Designing a minibinder against a viral START domain protein

A phenylalanine stands out in one loop of our target, a START domain-containing protein from a viral metagenome. It sits between a glycine and a serine, and our 68-residue minibinder approaches it with both a loop and a helix. Every structure and outcome here is computed, not measured.

The target: MEKEKEIFIFEKECFKFVRIDKNKYKLSFSMENKNIILSNILDFNLIKLIYDLNGDIYEKVNIEQINKNEAVCTLLIKNFFEDLGFSQKYSHLHIEKLCEKDKVIFKSKTIHSEKPTSIPEDAELLYIKDMINICDIITPYKIDFAFYINFDSEMVIPNFSEKLVGVILNKIFKRVKQFIENIRL

The starting binder: QKRSFRNNSFFSFNGKPAGGLTVEQVEELMEKVVEKLLKTDKSIDDVFMEVLLEAAKEDPELYKGFFQ

The two are predicted to dock like this:
Amino acid sequence: MEKEKEIFIFEKECFKFVRIDKNKYKLSFSMENKNIILSNILDFNLIKLIYDLNGDIYEKVNIEQINKNEAVCTLLIKNFFEDLGFSQKYSHLHIEKLCEKDKVIFKSKTIHSEKPTSIPEDAELLYIKDMINICDIITPYKIDFAFYINFDSEMVIPNFSEKLVGVILNKIFKRVKQFIENIRL
Amino acid sequence: QKRSFRNNSFFSFNGKPAGGLTVEQVEELMEKVVEKLLKTDKSIDDVFMEVLLEAAKEDPELYKGFFQ
């Protein structure tokens, strides 16, 4: 399997979305707030915030923290295009937090188990190989954020689907960036 | 198709396309939705409705079932 050259898809309002390999995408942006120490919020509360701010995208969210470095979550994604006959999608993820010098990483992998009982019978598992949130601590008040999503290599991703993934991710992280940059203590 | 997973497209149908649309017609609508979403900050639901309304103006008989 040959590695693809990085392919630019779009840039919108300081968010950059690219394809870095077959079925692998990256969204990148930065967050800055002089009023709070951003390095202190890089824990599972950040993950919860991402989901909580986007309740119009996530129909159901369950996140269960196992310990300070691990969580399991289930995400039921709203079926925006149900009227066209598209199936609803869900994710079932194991999330691991890894801390390095000046970097915090959240590494998620699909749990290939039976569908959780809280998920509708007709919802289908979204086949994600992994998702990685990399938070580079540039200063205590500035974070460079990169989100990687690596779909299963056998997944078919038409051109419109690829762009739609990027648009949805942009909407999600724009809300997170705006919220964090406007926090006042 | 050589798929290791049942319905392994990111956007897959639960059966067949609704409303008598072909897969090609659905994909054309989705291209328009995505193009509009890239240009605005409107919600996905609002953009989808706008695209459906525009399509219905061009082919009212094909799309009228979406506006009951």
């Amino acid at each position: 399997m040959e590695k693809e050259k990085e392919i630019f898809i779009f840039e919108k309002e300081c968010f950059k979305f690219v394809r870095i390999d077959k079925n692998k995408y990256k969204l990148s942006f930065s967050m800055e707030n002089k009023n709070i120490i951003l390095s202190n919020i890089l824990d599972f509360n950040l993950i919860k915030l991402i989901y909580d701010l986007n309740g119009d995208i996530y129909e159901k969210v369950n996140i269960e923290q196992i310990n300070k470095n691990e969580a399991v979550c289930t995400l039921l994604i709203k079926n925006f295009f149900e009227d066209l006959g598209f199936s609803q999608k869900y994710s079932h993820l194991h999330i691991e937090k890894l801390c390095e010098k000046d970097k915090v990483i959240f590494k998620s992998k699909t749990i290939h188990s039976e569908k959780p009982t809280s998920i509708p019978e007709d919802a289908e598992l979204l086949y994600i190989k992994d998702m990685i949130n990399i938070c580079d601590i540039i200063t205590p008040y500035k974070i460079d954020f990169a989100f990687y999503i690596n779909f299963d290599s056998e997944m078919v991703i038409p051109n419109f689907s690829e762009k739609l993934v990027g648009v949805i991710l942009n909407k999600i992280f724009k809300r997170v960036k705006q919220f964090i940059e406007n926090i006042r203590l | 198709q050589k798929r290791s997973f049942r319905n392994n497209s990111f956007f897959s149908f639960n059966g067949k396309p609704a409303g008598g649309l072909t897969v090609e017609q659905v994909e054309e609508l989705m291209e328009k939705v995505v193009e509009k979403l890239l240009k605005t900050d409107k919600s996905i639901d609002d953009v989808f409705m706008e695209v459906l309304l525009e399509a219905a103006k061009e082919d009212p008989e094909l799309y009228k079932g979406f506006f009951q």

Each round makes several replacements in the template, the best design so far, so any explanation of an outcome is an inference.

1. Is binding gained or reduced with S to G at position 4, S to D at 9, E to A at 27 and L to F at 29? In the binder, loop residue S9 hydrogen-bonds to target K89 and V156, while E27, on the first helix, rests against target F160. Neither; predicted binding is about unchanged, and the template stays. D9 keeps its backbone bond to target K89 and A27 still meets target F160, so the glutamate seems dispensable.

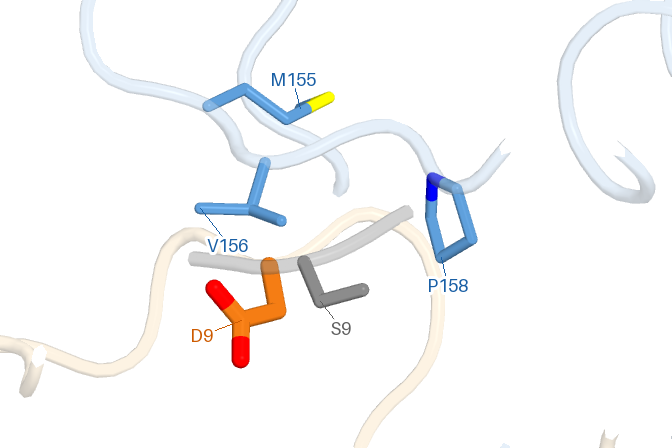
S to D at position 9 near target M155, V156 and P158, with the old side chain gray, the new one orange and the target blue. The close-ups each come from a single predicted structure, whose polar contacts are dashed; only those that persist from model to model count as bonds in the text.

2. Your verdict on F to E at position 5, S to K at 9, F to V at 10 and F to H at 66: tighter, looser or the same? Binder F10 fills a pocket of target L126, F151, M155 and V165; binder F66, on the third helix, covers target D83 and L84. About the same in the model, so we keep the template. V10 packs against target F151, M155 and I157, suggesting the pocket needs no aromatic ring.

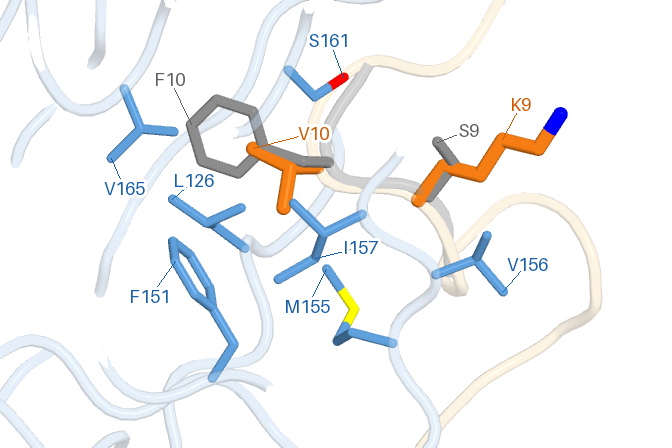
F to V at position 10 and S to K at 9, with target F151, M155, V156 and I157.

3. Gain, loss or no change from S to A at position 12, L to F at 37, I to R at 44 and F to P at 48? Binder S12 hydrogen-bonds to target S87, K89 and E124, and binder L37 touches target V167. On the second helix, I44 and F48 flank target F81. A large predicted loss. No reliable complex emerges, so contacts cannot explain it, though proline may disrupt the helix.

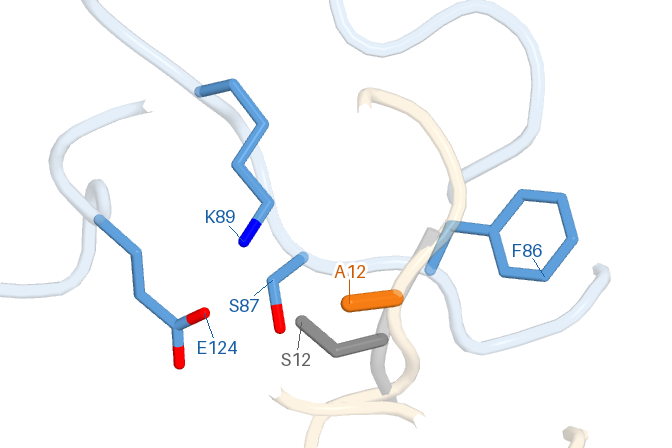
S to A at position 12, with target S87, K89 and E124.

4. Do we gain or lose binding with S to A at position 4, F to L at 10, G to H at 19 and E to Y at 27? Binder F10 occupies the pocket and E27 meets target F160; the other two make no lasting contact. We gain, by prediction, and all four enter the template. L10 packs against target F151, M155 and I157 while keeping its backbone bond to target V156. Y27 spans target P158 and F160. Either hydrophobic fit could be responsible.

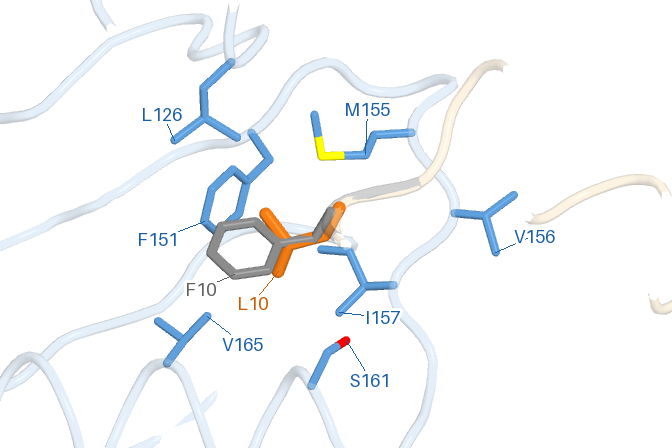
F to L at position 10, with target F151, M155, V156 and I157.

5. Tighter, looser or the same with S to F at position 12, Y to I at 27, L to W at 38 and I to L at 44? Binder S12 bonds to target K89 and E124, Y27 covers target P158 and F160, and L38 touches target F10 and V167. Much looser, the model says. W38 adds contacts, but F12 has no hydroxyl for the serine's bonds, I27 misses target P158 and L44 lets go of target K171. Added bulk apparently cannot compensate.

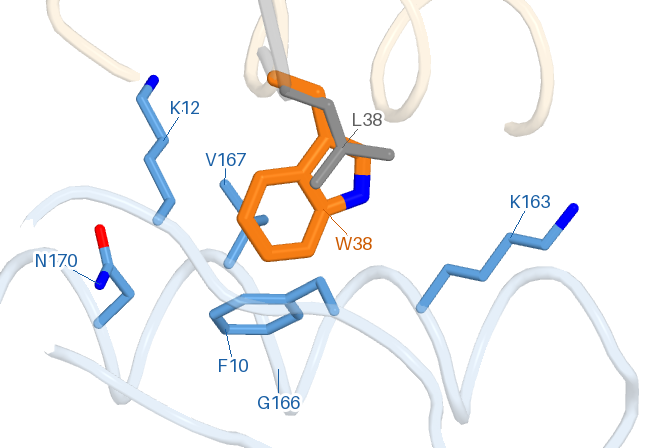
L to W at position 38, with target F10, K12, G166 and V167.

6. A gain, a loss or no change from F to W at position 5, S to A at 12, A to V at 18 and L to F at 37? Binder A18 pairs backbones with target L84, L37 bonds through its backbone to target K12, and S12 reaches target K89 and E124. A large computed loss. All those bonds disappear, as does the salt bridge from binder D41 to target K12. The larger side chains at 18 and 37 may push the backbone out of place.

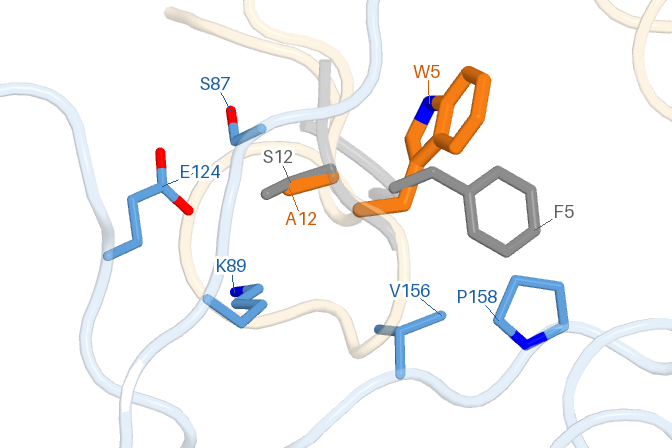
S to A at position 12 and F to W at 5, with target S87, K89 and E124.

7. Is binding gained or reduced with S to D at position 9, L to K at 10, F to L at 11 and L to M at 37? Binder L10 holds the pocket, while F11 lies among target F86, F160, S161 and L164. Reduced, in the prediction. K10 turns toward target Y127, L11 takes over the pocket, and neighboring backbone bonds break. The loop probably slips to avoid burying a charge.

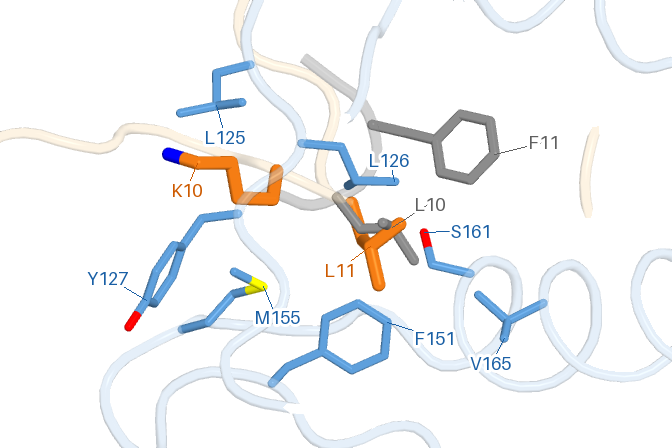
F to L at position 11 and L to K at 10, with target L126, Y127, F151 and M155.

8. What is the verdict on F to I at position 5, N to S at 14, I to K at 44 and F to I at 48? Binder N14 bonds to target G85 and S87, I44 packs against target F80 and F81, and F48 spans target F81, D83 and L84. Far looser predicted binding. S14 loses the bond to target G85, and I48 reaches only target F81. K44 brings a charge beside two aromatic rings, probably a poor match.

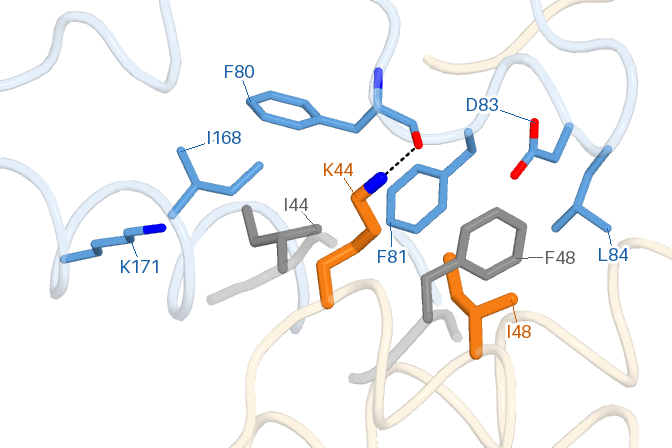
I to K at position 44 and F to I at 48, with target F80, F81, D83 and L84.

9. Gain, loss or no change from S to I at position 9, N to E at 14, L to I at 29 and L to V at 37? Binder S9 and N14 fasten the loop to target K89, V156, G85 and S87. The model gives a large loss. I9 enters the pocket, displacing binder L10, and E14 lands beside the like-charged target E124. A second hydrophobic residue seems to compete for the pocket and shift the loop.

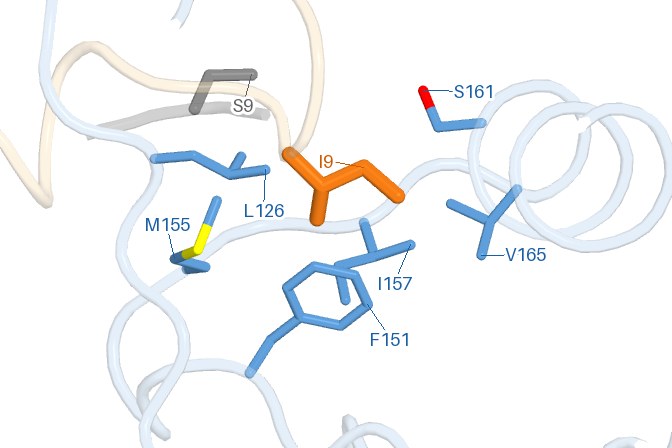
S to I at position 9, with the old binder laid onto the new pose near target F151, M155 and I157.

10. Is binding gained or reduced with F to S at position 13, N to Q at 14, F to M at 48 and F to K at 66? Binder F13 lies on target G85 and F86, and both F48 and F66 cover target D83 and L84. Computed binding is reduced. Q14 and K66 make no lasting contact, M48 misses target D83, and binder L10 loses much of its pocket packing. Removing the ring at 13 may unseat the loop.

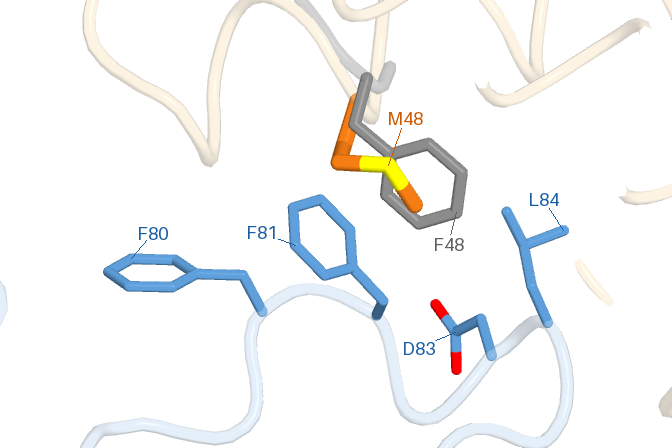
F to M at position 48, with target F81, D83 and L84.

11. Tighter, looser or the same with N to Q at position 8, F to A at 13, E to R at 31 and L to Y at 37? Binder N8 bonds to target E154 and V156, F13 rests on target F86, and L37 on target V167. Much looser, by prediction. The model cannot place the binder with confidence, leaving no contacts to identify the cause.

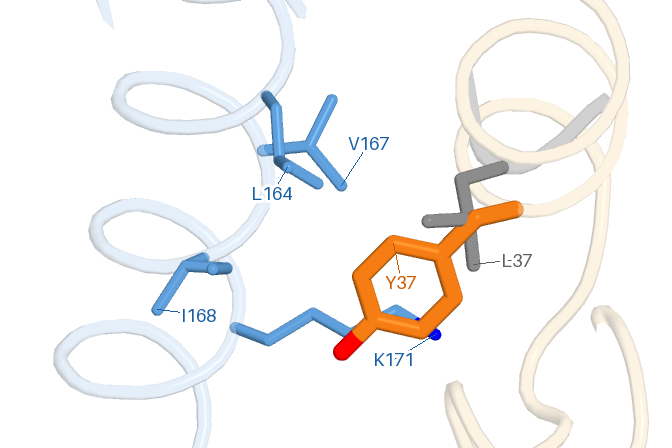
L to Y at position 37, with target L164, V167 and K171.

12. Do we gain, lose or stand still with A to Y at position 18, L to F at 38, F to Y at 48 and F to V at 66? Binder A18, F48 and F66 surround target L84, while L38 touches target F10 and V167. A predicted loss. Y48 adds a hydrogen bond to target D83, but Y18 and V66 leave target L84, and binder L37, T40 and D41 release target K12. These losses probably outweigh the new bond.

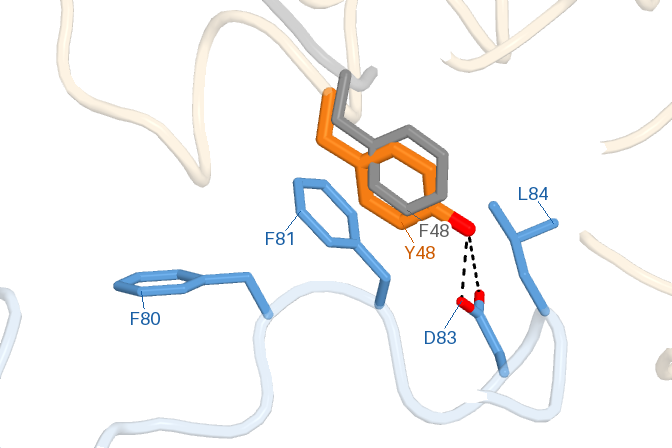
F to Y at position 48, with target F81, D83 and L84.

13. Is binding gained or reduced with S to Q at position 9, F to Y at 13, A to L at 18 and L to F at 38? Binder S9 bonds to the backbone of target V156, and A18 to that of target L84. Reduced, says the model. Both bonds go, although Y13 keeps the old packing and F38 reaches target K12. Every larger residue tried at 18 loses this backbone pairing, suggesting that space there is tight.

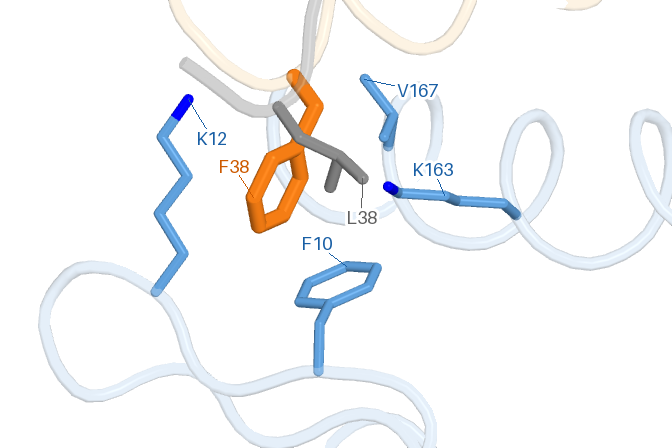
L to F at position 38, with target F10, K12 and V167.

14. Your verdict on F to V at position 5, L to A at 10, S to E at 12 and P to Y at 17? Binder L10 is in the pocket, and S12 bonds to target S87, K89 and E124. Looser in the prediction. The binder shifts, A10 leaves the pocket and E12 finds no stable partner. Alanine is probably too small an anchor, and target E124 may repel the glutamate.

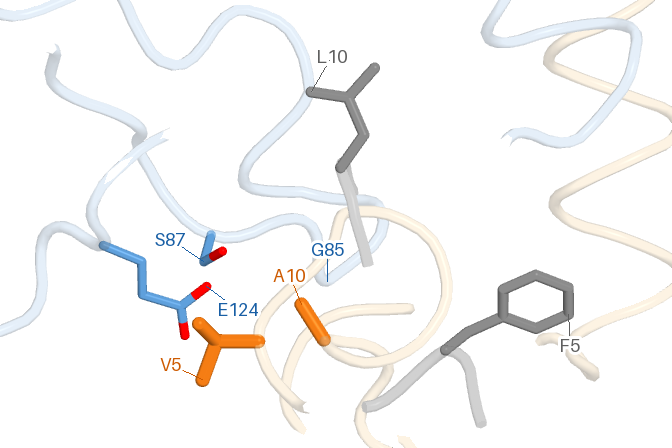
L to A at position 10 and F to V at 5, with the old binder laid onto the new pose near target G85, S87 and E124.

15. Gain, loss or no change from F to M at position 11, N to Q at 14, V to K at 34 and D to G at 41? Binder V34 packs against target K163 and L164, F11 also meets target L164, and D41 forms salt bridges with target K12 and K174. A computed loss. Q14 bonds to target D122, but M11 and K34 both miss target L164. Losing the salt bridges and setting K34 beside positive target K163 probably hurt too.

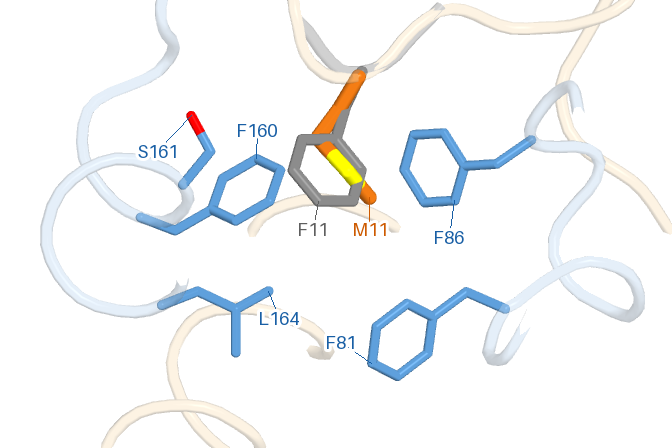
F to M at position 11, with target F86, F160, S161 and L164.

16. Is binding gained or reduced with A to L at position 4, F to L at 11, K to Q at 16 and V to M at 26? Binder F11 spans target F86, F160, S161 and L164; V26 touches target L84 and F86. Predicted binding is reduced. M26 keeps its partners, but L11 loses target S161 and L164, suggesting that this space needs the ring's reach.

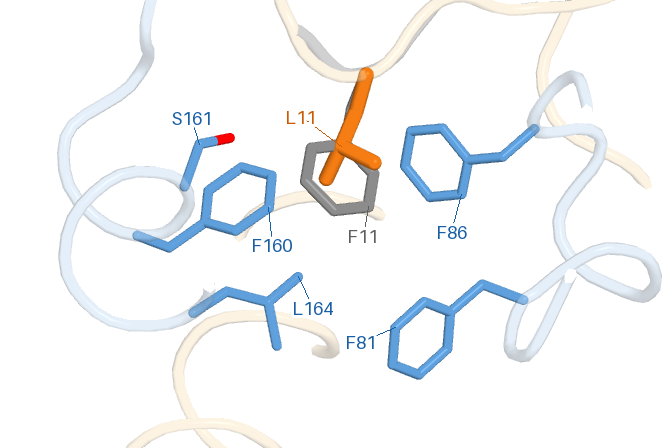
F to L at position 11, with target F86, F160, S161 and L164.

17. Tighter, looser or the same with N to K at position 14, K to G at 16, L to M at 38 and D to P at 45? Binder N14 bonds to target G85 and S87, L38 touches target F10 and V167, and D45 pairs with target K78. Tighter, by prediction, and all four join the template. K14 keeps the backbone bonds and adds salt bridges to target E82 and D122. M38 packs against target F10 and K163, and P45 against target F80. Charge pairing is a plausible cause, though it is not tested alone.

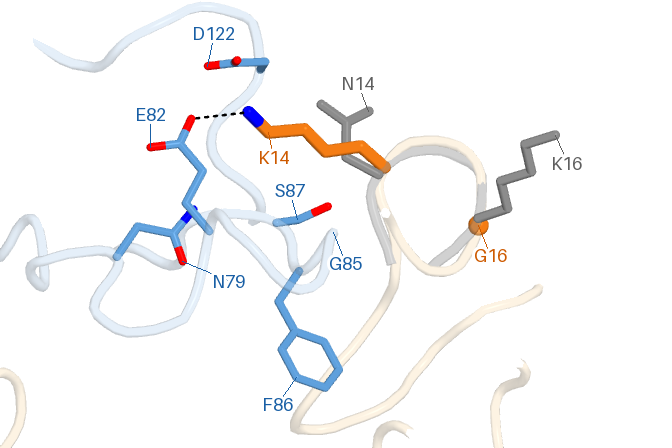
N to K at position 14 and K to G at 16, with target E82, G85, S87 and D122.

18. Gain, loss or no change from F to Y at position 5, S to T at 12, E to D at 31 and K to L at 42? Binder S12 bonds to target S87, K89 and E124, and the backbone of K42 to target K171. Essentially no predicted change, so the template stays. T12 and L42 keep these bonds, presumably because threonine retains a hydroxyl and position 42 works through its backbone.

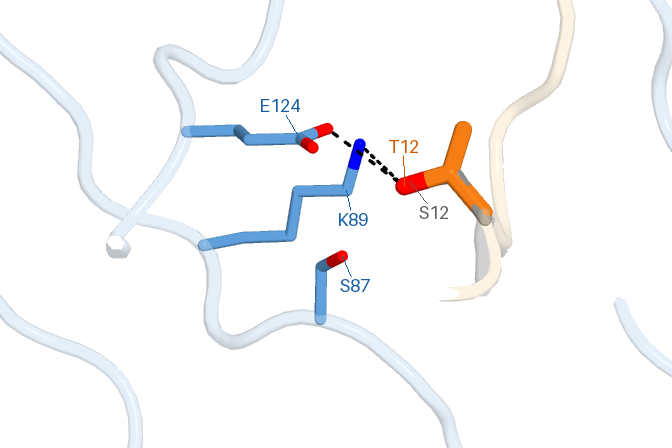
S to T at position 12, with target S87, K89 and E124.

The best design carries the replacements from rounds 4 and 17. Its modelled interface is confident, and its predicted binding is far better than at the start.

The final binder: QKRAFRNNSLFSFKGGPAHGLTVEQVYELMEKVVEKLMKTDKSIPDVFMEVLLEAAKEDPELYKGFFQ

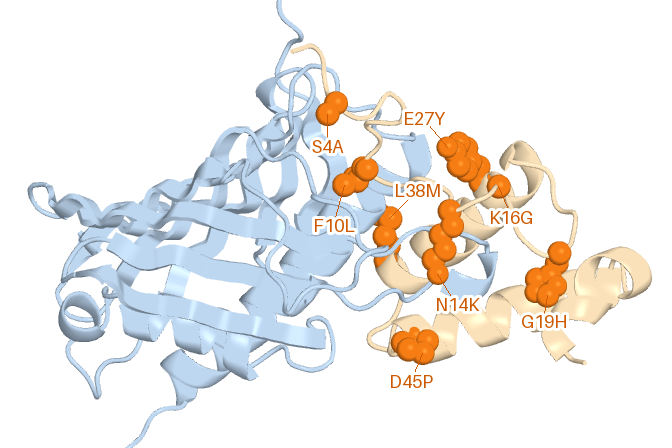
The whole final complex, with the target pale blue, the binder pale orange and side chains that differ from the start as orange spheres.

What, then, does this target want? The predictions favor a binder loop whose backbone pairs with target V156, S87, G85 and L84. Along it, they favor leucine at 10 for the pocket at target F151 and M155, phenylalanine at 11 and 13 around target F86, serine or threonine at 12, lysine at 14 between target E82 and D122, and a small alanine at 18.

On the binder's helices, they favor hydrophobic cover: Y27 over target P158 and F160, V34 and L37 along target L164 and V167, M38 against target F10, and I44, F48 and F66 across the stretch from target F80 to L84. Binder D41 supplies a negative charge for target K12 and K174. Bearing in mind that no replacement is tested alone, the predictions disfavor a competing hydrophobic residue at 9, charge at 10, 34 or 44, loss of the hydroxyl at 12, bulk at 18, and aromatic rings at 37 or 38.